# Side-chain swaps in a minibinder against pyridoxine/pyridoxamine 5'-phosphate oxidase

The target is pyridoxine/pyridoxamine 5'-phosphate oxidase from a Saprospiraceae bacterium.

Target sequence: MDNLGDQRKNYLKNALSKEILSIDPIIQFERWYQDAEKAGIKEPNAMTLATVGKNGQPSARIVLLKGFGQKGFAFYTNYESKKGKNLLENPQAALVFWYQELERQIRIEGTVEKLNKDASMSYFHSRPKGSQISATASPQSQIITKDELVKRWDETSKQFEADTQLPLPDFWGGYVLKPTTIEFWQGRANRLHDRFLYTLSDDMTWHFDRLAP

Starting binder sequence: MRRRRAFLLKRDGKFYVVTGTLIENPEDPDVPLYERVSLYLYDPKNDFFFPLDDVPFDTFIPADLEEHGFELLEDGMPFDLADDAIARYRRR

Structure prediction before any mutation:
């Protein structure tokens, strides 16, 4: 009862203004991420990653945010996947978070860099062994039969049966997107939605302005 | 209005943050109970928070976090103060 009323009231009261927004968009992102968790959104770290290669064709898919902070937004993937090949050819990328229950969108644009091997290894080994086996065994984005995928998993599992950790595959690791713009969009019941765009200037200072909805 | 709080934890030399939304504790209204739990590992090399997939509890009482091997360092704060809090404990 009180949760239902609280969620409805929070939605109707979630106006944005310059007075409320943090001057640091990473801090503002962290606040909205915690709001999503408070609202019970199941995968608040799920985001659309948009990439484009040399041929100019956009490609997009859902990935999971696996790290965030002042240095940017991190995710891990197979470097030889379609997204990995696109990012090698063109480091420009975009991220979109959609929190439907809150009528909120976050749009992030910037460039990606590979995380160093130590950071990728540290994350890889922080995951359960089964996840390490799955990452090692999967030729992501390649055509494969179900039977062959199961066989590769079983062979990898047997190969490392006695080990507590697997070696980091050369084709697996992290990227960090270093943002140059971040937009916070708040839906409003009265149709005049709030949009604020943060832009990183040449002196590495963030500035933000309201955009027309 | 339910408050969402962050708690700074330490285990095996690593810093963690657990977050939750305060709810009424049906067994004891004087003991704070938190739901909608997220657990983060802090990476000091990159100043990143890693949301962890495997959280061993669906709810928590801050005093009981030691049952999961955590040392509680900071009791309840907004999440956006967590990295400053970690920096204070790293200097000790």
């Amino acid at each position: 009862m009180d949760n239902l009323g609280d969620q409805r009231k929070n939605y109707l009261k979630n106006a944005l203004s310059k007075e409320i927004l943090s001057i640091d968009p990473i801090i503002q992102f962290e606040r909205w991420y915690q709001d999503a968790e408070k609202a019970g959104i199941k995968e608040p770290n799920a985001m659309t990653l948009a990439t484009v290669g040399k041929n100019g064709q956009p490609s997009a898919r859902i990935v999971l945010l696996k790290g965030f902070g002042q240095k940017g937004f991190a995710f891990y993937t197979n470097y030889e996947s379609k997204k990995g090949k696109n990012l090698l050819e063109n480091p420009q990328a975009a991220l979109v978070f959609w929190y439907q229950e809150l009528e909120r969108q976050i749009r992030i644009e910037g460039t990606v860099e590979k995380l160093n091997k130590d950071a990728s290894m540290s994350y890889f080994h922080s995951r359960p062994k089964g996840s390490q086996i799955s990452a090692t065994a999967s030729p992501q984005s390649q055509i494969i039969t179900k039977d062959e995928l199961v066989k590769r998993w079983d062979e990898t599992s047997k190969q490392f049966e006695a080990d507590t950790q697997l070696p980091l595959p050369d084709f697996w690791g992290g990227y960090v997107l270093k943002p140059t713009t971040i937009e916070f969009w708040q839906g409003r019941a009265n149709r005049l939605h709030d949009r604020f765009l943060y832009t990183l200037s040449d002196d590495m200072t963030w500035h933000f302005d309201r955009l027309a909805p | 209005m339910r408050r969402r709080r962050a708690f700074l934890l330490k285990r095996d030399g690593k810093f963690y943050v657990v977050t939750g939304t305060l709810i009424e504790n049906p067994e004891d209204p004087d003991v704070p109970l938190y739901e909608r739990v997220s657990l983060y590992l802090y990476d000091p090399k990159n100043d990143f928070f890693f949301p962890l997939d495997d959280v061993p509890f669906d709810t928590f009482i801050p005093a009981d976090l030691e049952e999961h091997g955590f040392e509680l360092l900071e009791d309840g704060m907004p999440f956006d103060l967590a990295d400053d809090a970690i920096a204070r404990y790293r200097r000790r």

However plausible they look, all structures and binding effects here are computed rather than measured.

## The binder's fourth strand

The first variant changes binder phenylalanine 48 to isoleucine and phenylalanine 49 to leucine, and its predicted bond with the target is weaker than in the starting design. Originally, Phe48 rests against target Phe68, Lys71, Gly72, Ala74 and Val176, while Phe49 packs against target Phe68 and pairs with its backbone. The variant cannot be placed reliably, but its smaller side chains may cover this patch less well. The start remains the working design.

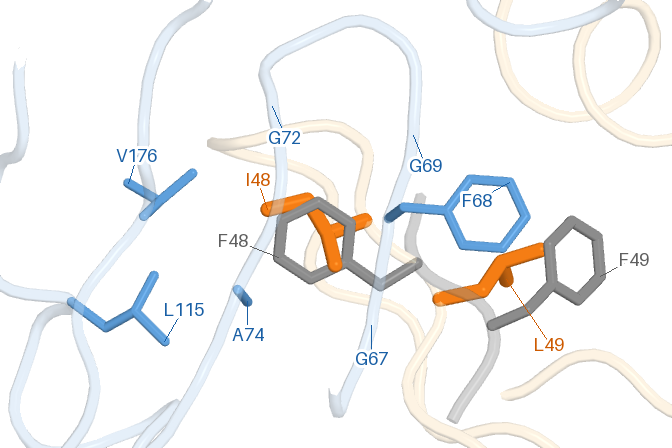
Phenylalanine 48 to isoleucine and phenylalanine 49 to leucine, with old side chains gray, new ones orange, and target residues including Phe68 and Val176 blue. Throughout, dashed lines are the polar contacts of just the one model drawn; the text follows the consensus of the predictions, so the two can differ.

Carrying phenylalanine 48 to valine and phenylalanine 49 to tyrosine, the modelled complex appears less stable than the working design. Its geometry is uncertain. Valine may be too short to reach across the patch, though the tyrosine could also be responsible.

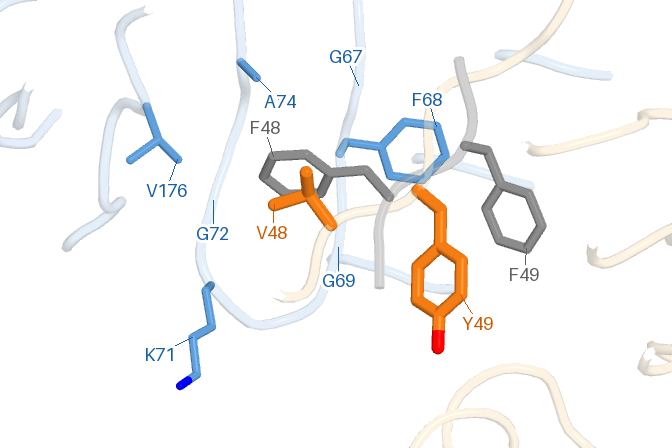
Phenylalanine 48 to valine and phenylalanine 49 to tyrosine, near target Phe68, Lys71 and Ala74.

## The binder's N-terminus and loops

Our model suggests that swapping methionine 1 to arginine, arginine 4 to lysine and arginine 36 to glutamate hinders recognition of the target. In the working design, Met1 only grazes target Lys38, but Arg4 hydrogen-bonds to target Gln34 and forms a salt bridge with target Glu37. Binder Arg36 hydrogen-bonds to the backbone of target Lys38. The new contacts are unresolved, but lysine offers fewer hydrogen-bond donors than arginine, and a glutamate side chain normally offers none.

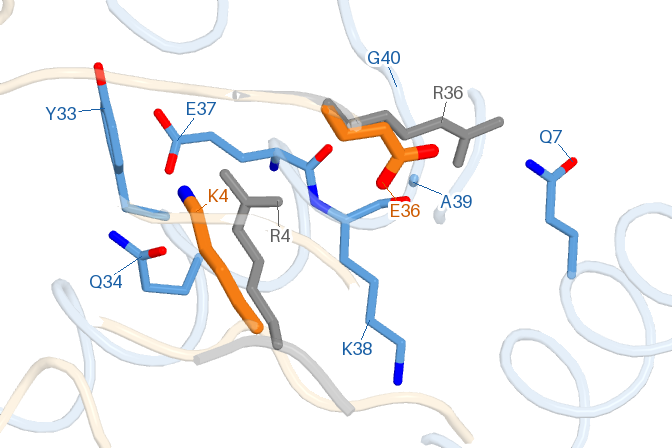
Arginine 4 to lysine and arginine 36 to glutamate, overlaid on the working design's pose near target Gln34, Glu37 and Lys38.

In the variant with methionine 1 to phenylalanine and arginine 36 to phenylalanine, binding is predicted to be weaker than in the working design. No dependable arrangement emerges. Like glutamate, phenylalanine cannot supply Arg36's side-chain hydrogen bond, a possible common cause of both setbacks.

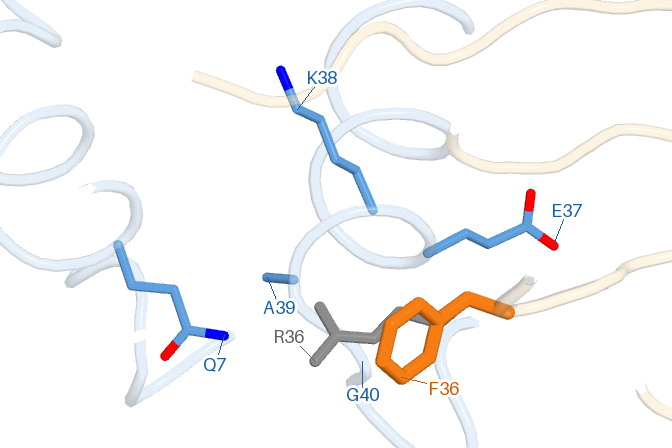
Arginine 36 to phenylalanine, overlaid on the working design's pose near target Lys38 and Gly40.

With arginine 2 to glycine, lysine 45 to isoleucine and aspartate 53 to glutamate, the computed complex appears less stable than the working design. Beforehand, the backbones of Arg2 and Lys45 hydrogen-bond to target Lys38 and Lys71 respectively, and Asp53 forms salt bridges with target Lys66 and Arg127. Without a trustworthy structure, the cause stays open.

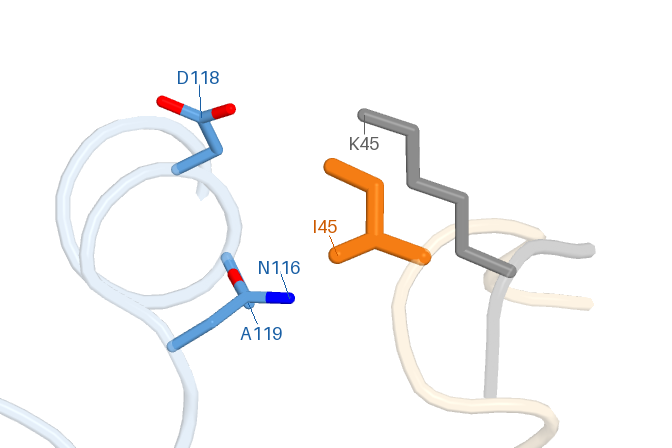
Lysine 45 to isoleucine, near target Asn116, Asp118 and Ala119.

## The strands facing target Lys66 and Glu37

The model suggests that proline 51 to isoleucine greatly enhances recognition of the target. Pro51, in the fourth strand, simply leans on target Lys66. Ile51 packs against target Leu65, Lys66 and Phe68, and its backbone hydrogen-bonds to that of Lys66. Proline has no amide hydrogen to donate, so the gain probably combines extended strand pairing with a well-fitting hydrophobic side chain.

Elsewhere, binder Asn46 now touches target Lys71 and binder Asp53 hydrogen-bonds to target Tyr123, while binder Tyr40 loses target Tyr33 and binder Lys45 loses its backbone bond. This variant becomes the working design.

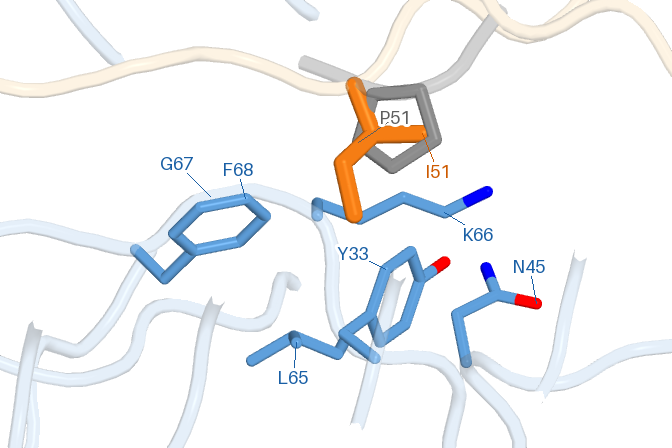
Proline 51 to isoleucine, near target Leu65, Lys66 and Phe68.

In the variant with threonine 21 to tryptophan, serine 38 to arginine and isoleucine 51 to threonine, the expected bond with the target is far weaker than in the working design. Thr21 only skims target Lys38, while Ser38 hydrogen-bonds to target Glu37. The new placement is unclear. Threonine retains the backbone donor at 51 but has less nonpolar surface, and the two bulky newcomers may crowd the target helix.

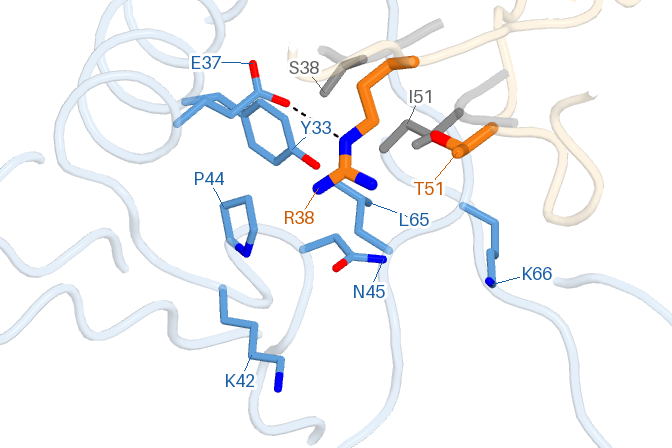
Isoleucine 51 to threonine and serine 38 to arginine, near target Glu37, Leu65 and Lys66.

## The binder's second helix

Carrying phenylalanine 79 to valine and aspartate 80 to threonine, the modelled complex appears much less stable than the working design. Phe79 spans target Glu30, Gln34 and Phe68, whereas valine reaches only Gln34. Asp80 lies against target Ile27 and forms a salt bridge with target Arg31, whereas threonine hardly meets the target. Both the lost packing and the lost charge pair probably matter.

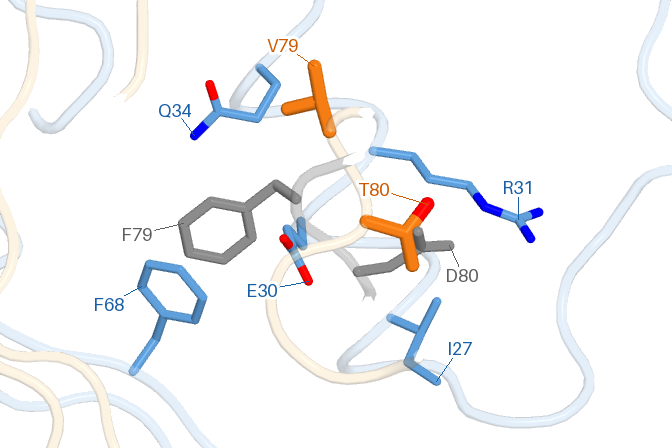
Phenylalanine 79 to valine and aspartate 80 to threonine, near target Glu30, Arg31 and Gln34.

Our model suggests that arginine 36 to asparagine with phenylalanine 79 to leucine severely hinders recognition. Leucine, like valine, keeps only target Gln34, hinting that position 79 needs the ring's reach. Asn36 gives up target Lys38 and Gly40 and merely brushes Glu37. Binder Arg2 and Arg4 also lose their hydrogen bonds to target Lys38 and Gln34, and binder Asp83 sits near the like charge of target Glu30.

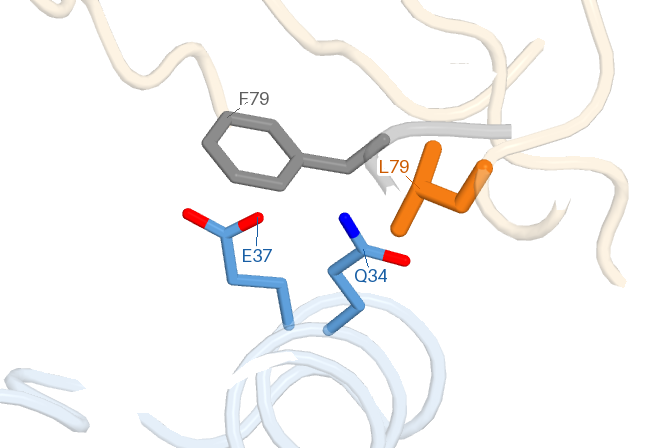
Phenylalanine 79 to leucine near target Gln34 and Glu37, with the old binder overlaid on the new pose.

## The fourth strand and its neighbors

In the variant with phenylalanine 48 to methionine and phenylalanine 50 to leucine, predicted binding is stronger than in the working design. Met48 keeps target Phe68, Lys71 and Ala74 but drops the ring's contacts with target Gly67, Gly69 and Gly72. Position 50 touches the target only lightly with either residue. Flexible methionine may settle more comfortably, but the contacts do not explain the gain. Both swaps enter the working design.

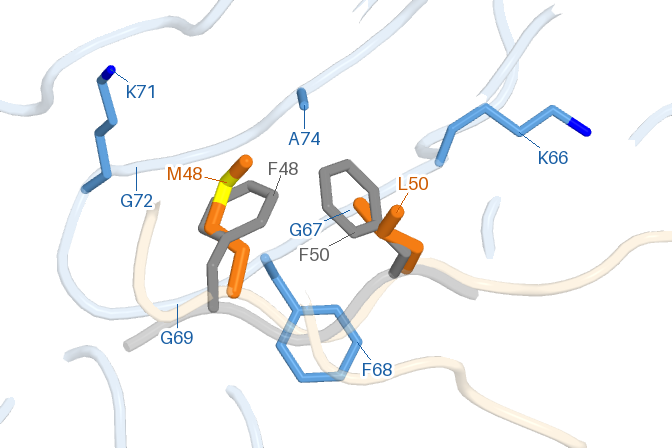
Phenylalanine 48 to methionine and phenylalanine 50 to leucine, near target Lys66, Phe68 and Ala74.

With threonine 21 to histidine, methionine 48 to phenylalanine and isoleucine 51 to valine, the computed complex appears far less stable than the working design. Its contacts cannot be read with confidence. Valine may fill less of the space beside target Leu65 and Phe68, but the restored ring or the histidine could equally contribute.

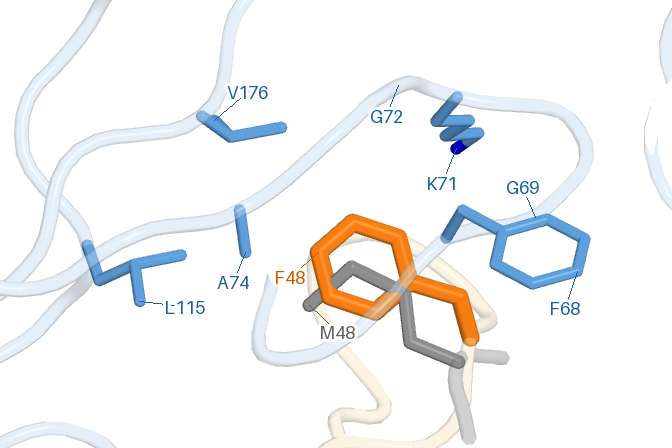
Methionine 48 to phenylalanine, near target Phe68, Lys71 and Ala74.

The model suggests that asparagine 46 to tyrosine leaves recognition about the same. In its loop, Asn46 touches and hydrogen-bonds to target Lys71. Tyrosine instead lies against target Leu115 and Ala119 and hydrogen-bonds to target Asn116. The exchange seems roughly even, and Asn46 stays.

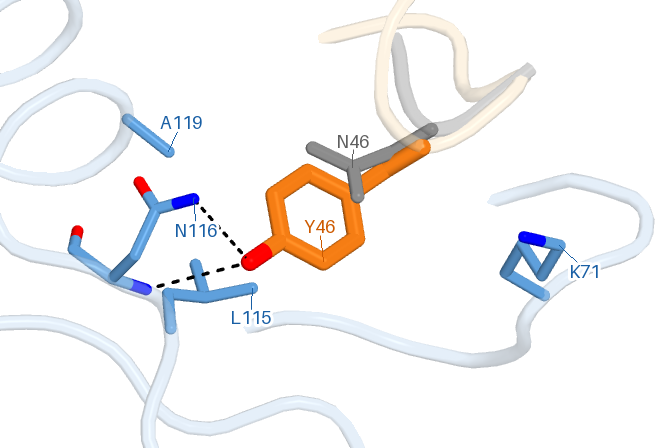
Asparagine 46 to tyrosine, near target Lys71, Leu115, Asn116 and Ala119.

In the variant with serine 38 to histidine, tyrosine 40 to phenylalanine and isoleucine 51 to glutamate, the predicted bond is much weaker than in the working design. Ser38 and Tyr40 both hydrogen-bond to target Glu37, and Tyr40 also to target Gln34. Although the new geometry is uncertain, removing both hydroxyls and putting a charge beside target Leu65 and Phe68 are likely costs.

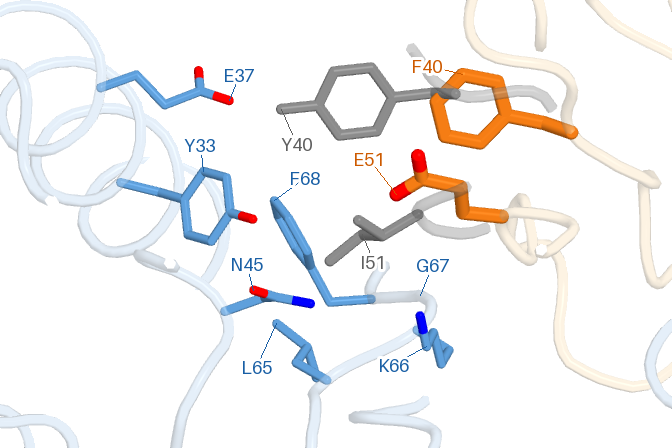
Isoleucine 51 to glutamate and tyrosine 40 to phenylalanine, near target Glu37, Leu65 and Phe68.

## The first strand and second helix

Carrying arginine 3 to glutamate and aspartate 80 to glutamate, the modelled complex appears about as stable as the working design. Position 3 makes no lasting target contact either way. Glu80 preserves the packing against target Ile27 and the salt bridge with target Arg31, so either acid seems to serve. This variant is set aside.

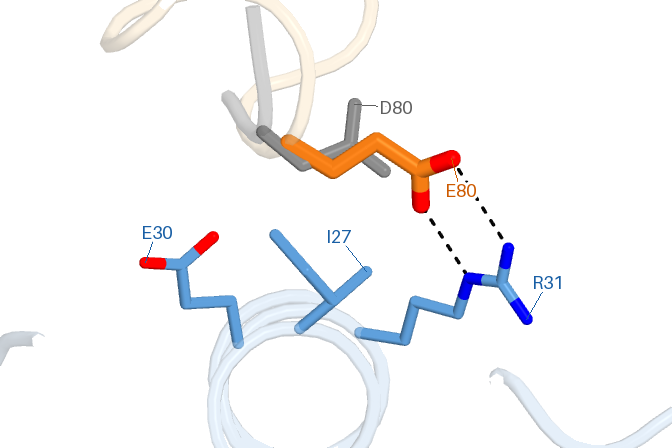
Aspartate 80 to glutamate, near target Ile27, Glu30 and Arg31.

Our model suggests that combining arginine 2 to glycine, aspartate 80 to glutamate and aspartate 83 to arginine enhances recognition. Gly2 loses the backbone hydrogen bond to target Lys38, and Glu80 again keeps aspartate's partners. Asp83 has no steady partner, whereas Arg83 reaches target Gln70. That contact, and less negative charge near target Glu30, may explain the gain, though no variant isolates Arg83. All three swaps are kept.

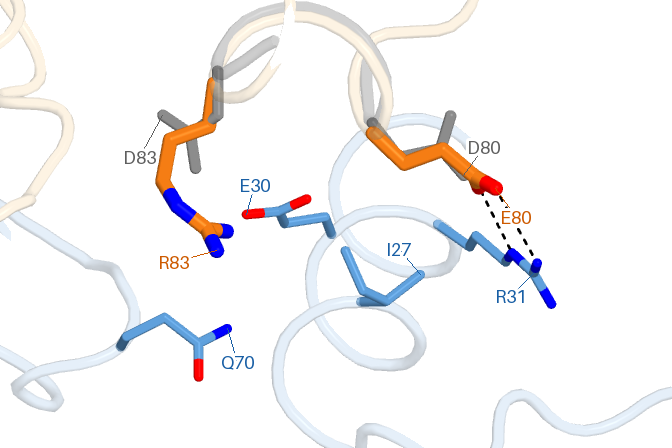
Aspartate 80 to glutamate and aspartate 83 to arginine, near target Glu30, Arg31 and Gln70.

## The whole interface

This last working design is the best overall, with a confidently modelled interface and far better predicted binding than the start. It carries Gly2, Met48, Leu50, Ile51, Glu80 and Arg83.

Final binder sequence: MGRRRAFLLKRDGKFYVVTGTLIENPEDPDVPLYERVSLYLYDPKNDMFLILDDVPFDTFIPADLEEHGFELLEDGMPFELARDAIARYRRR

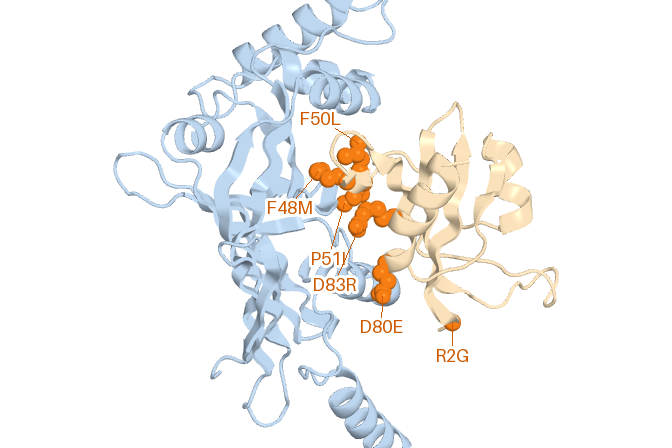
The final complex, with the target pale blue, the binder pale orange and side chains that differ from the start as orange spheres.

The predictions favor a binder strand whose positions 49 and 51 pair with the backbone of target Phe68 and Lys66. Isoleucine at 51, offering both a backbone donor and hydrophobic bulk, is the only gain traced to a single swap. Nearby, they favor methionine at 48 together with leucine at 50, with phenylalanine retained at 49.

Along the target helix, they favor binder arginines at 4 and 36, hydroxyls at 38 and 40 facing target Glu37, an aromatic ring at 79, and an acid at 80 facing target Arg31, perhaps helped by arginine at 83.

They disfavor proline at binder position 51. Less certainly, since these swaps come in groups, they also disfavor smaller or polar residues there, beta-branched residues at 48, smaller aliphatic ones at 79, bulk at 38 and the loss of Arg36.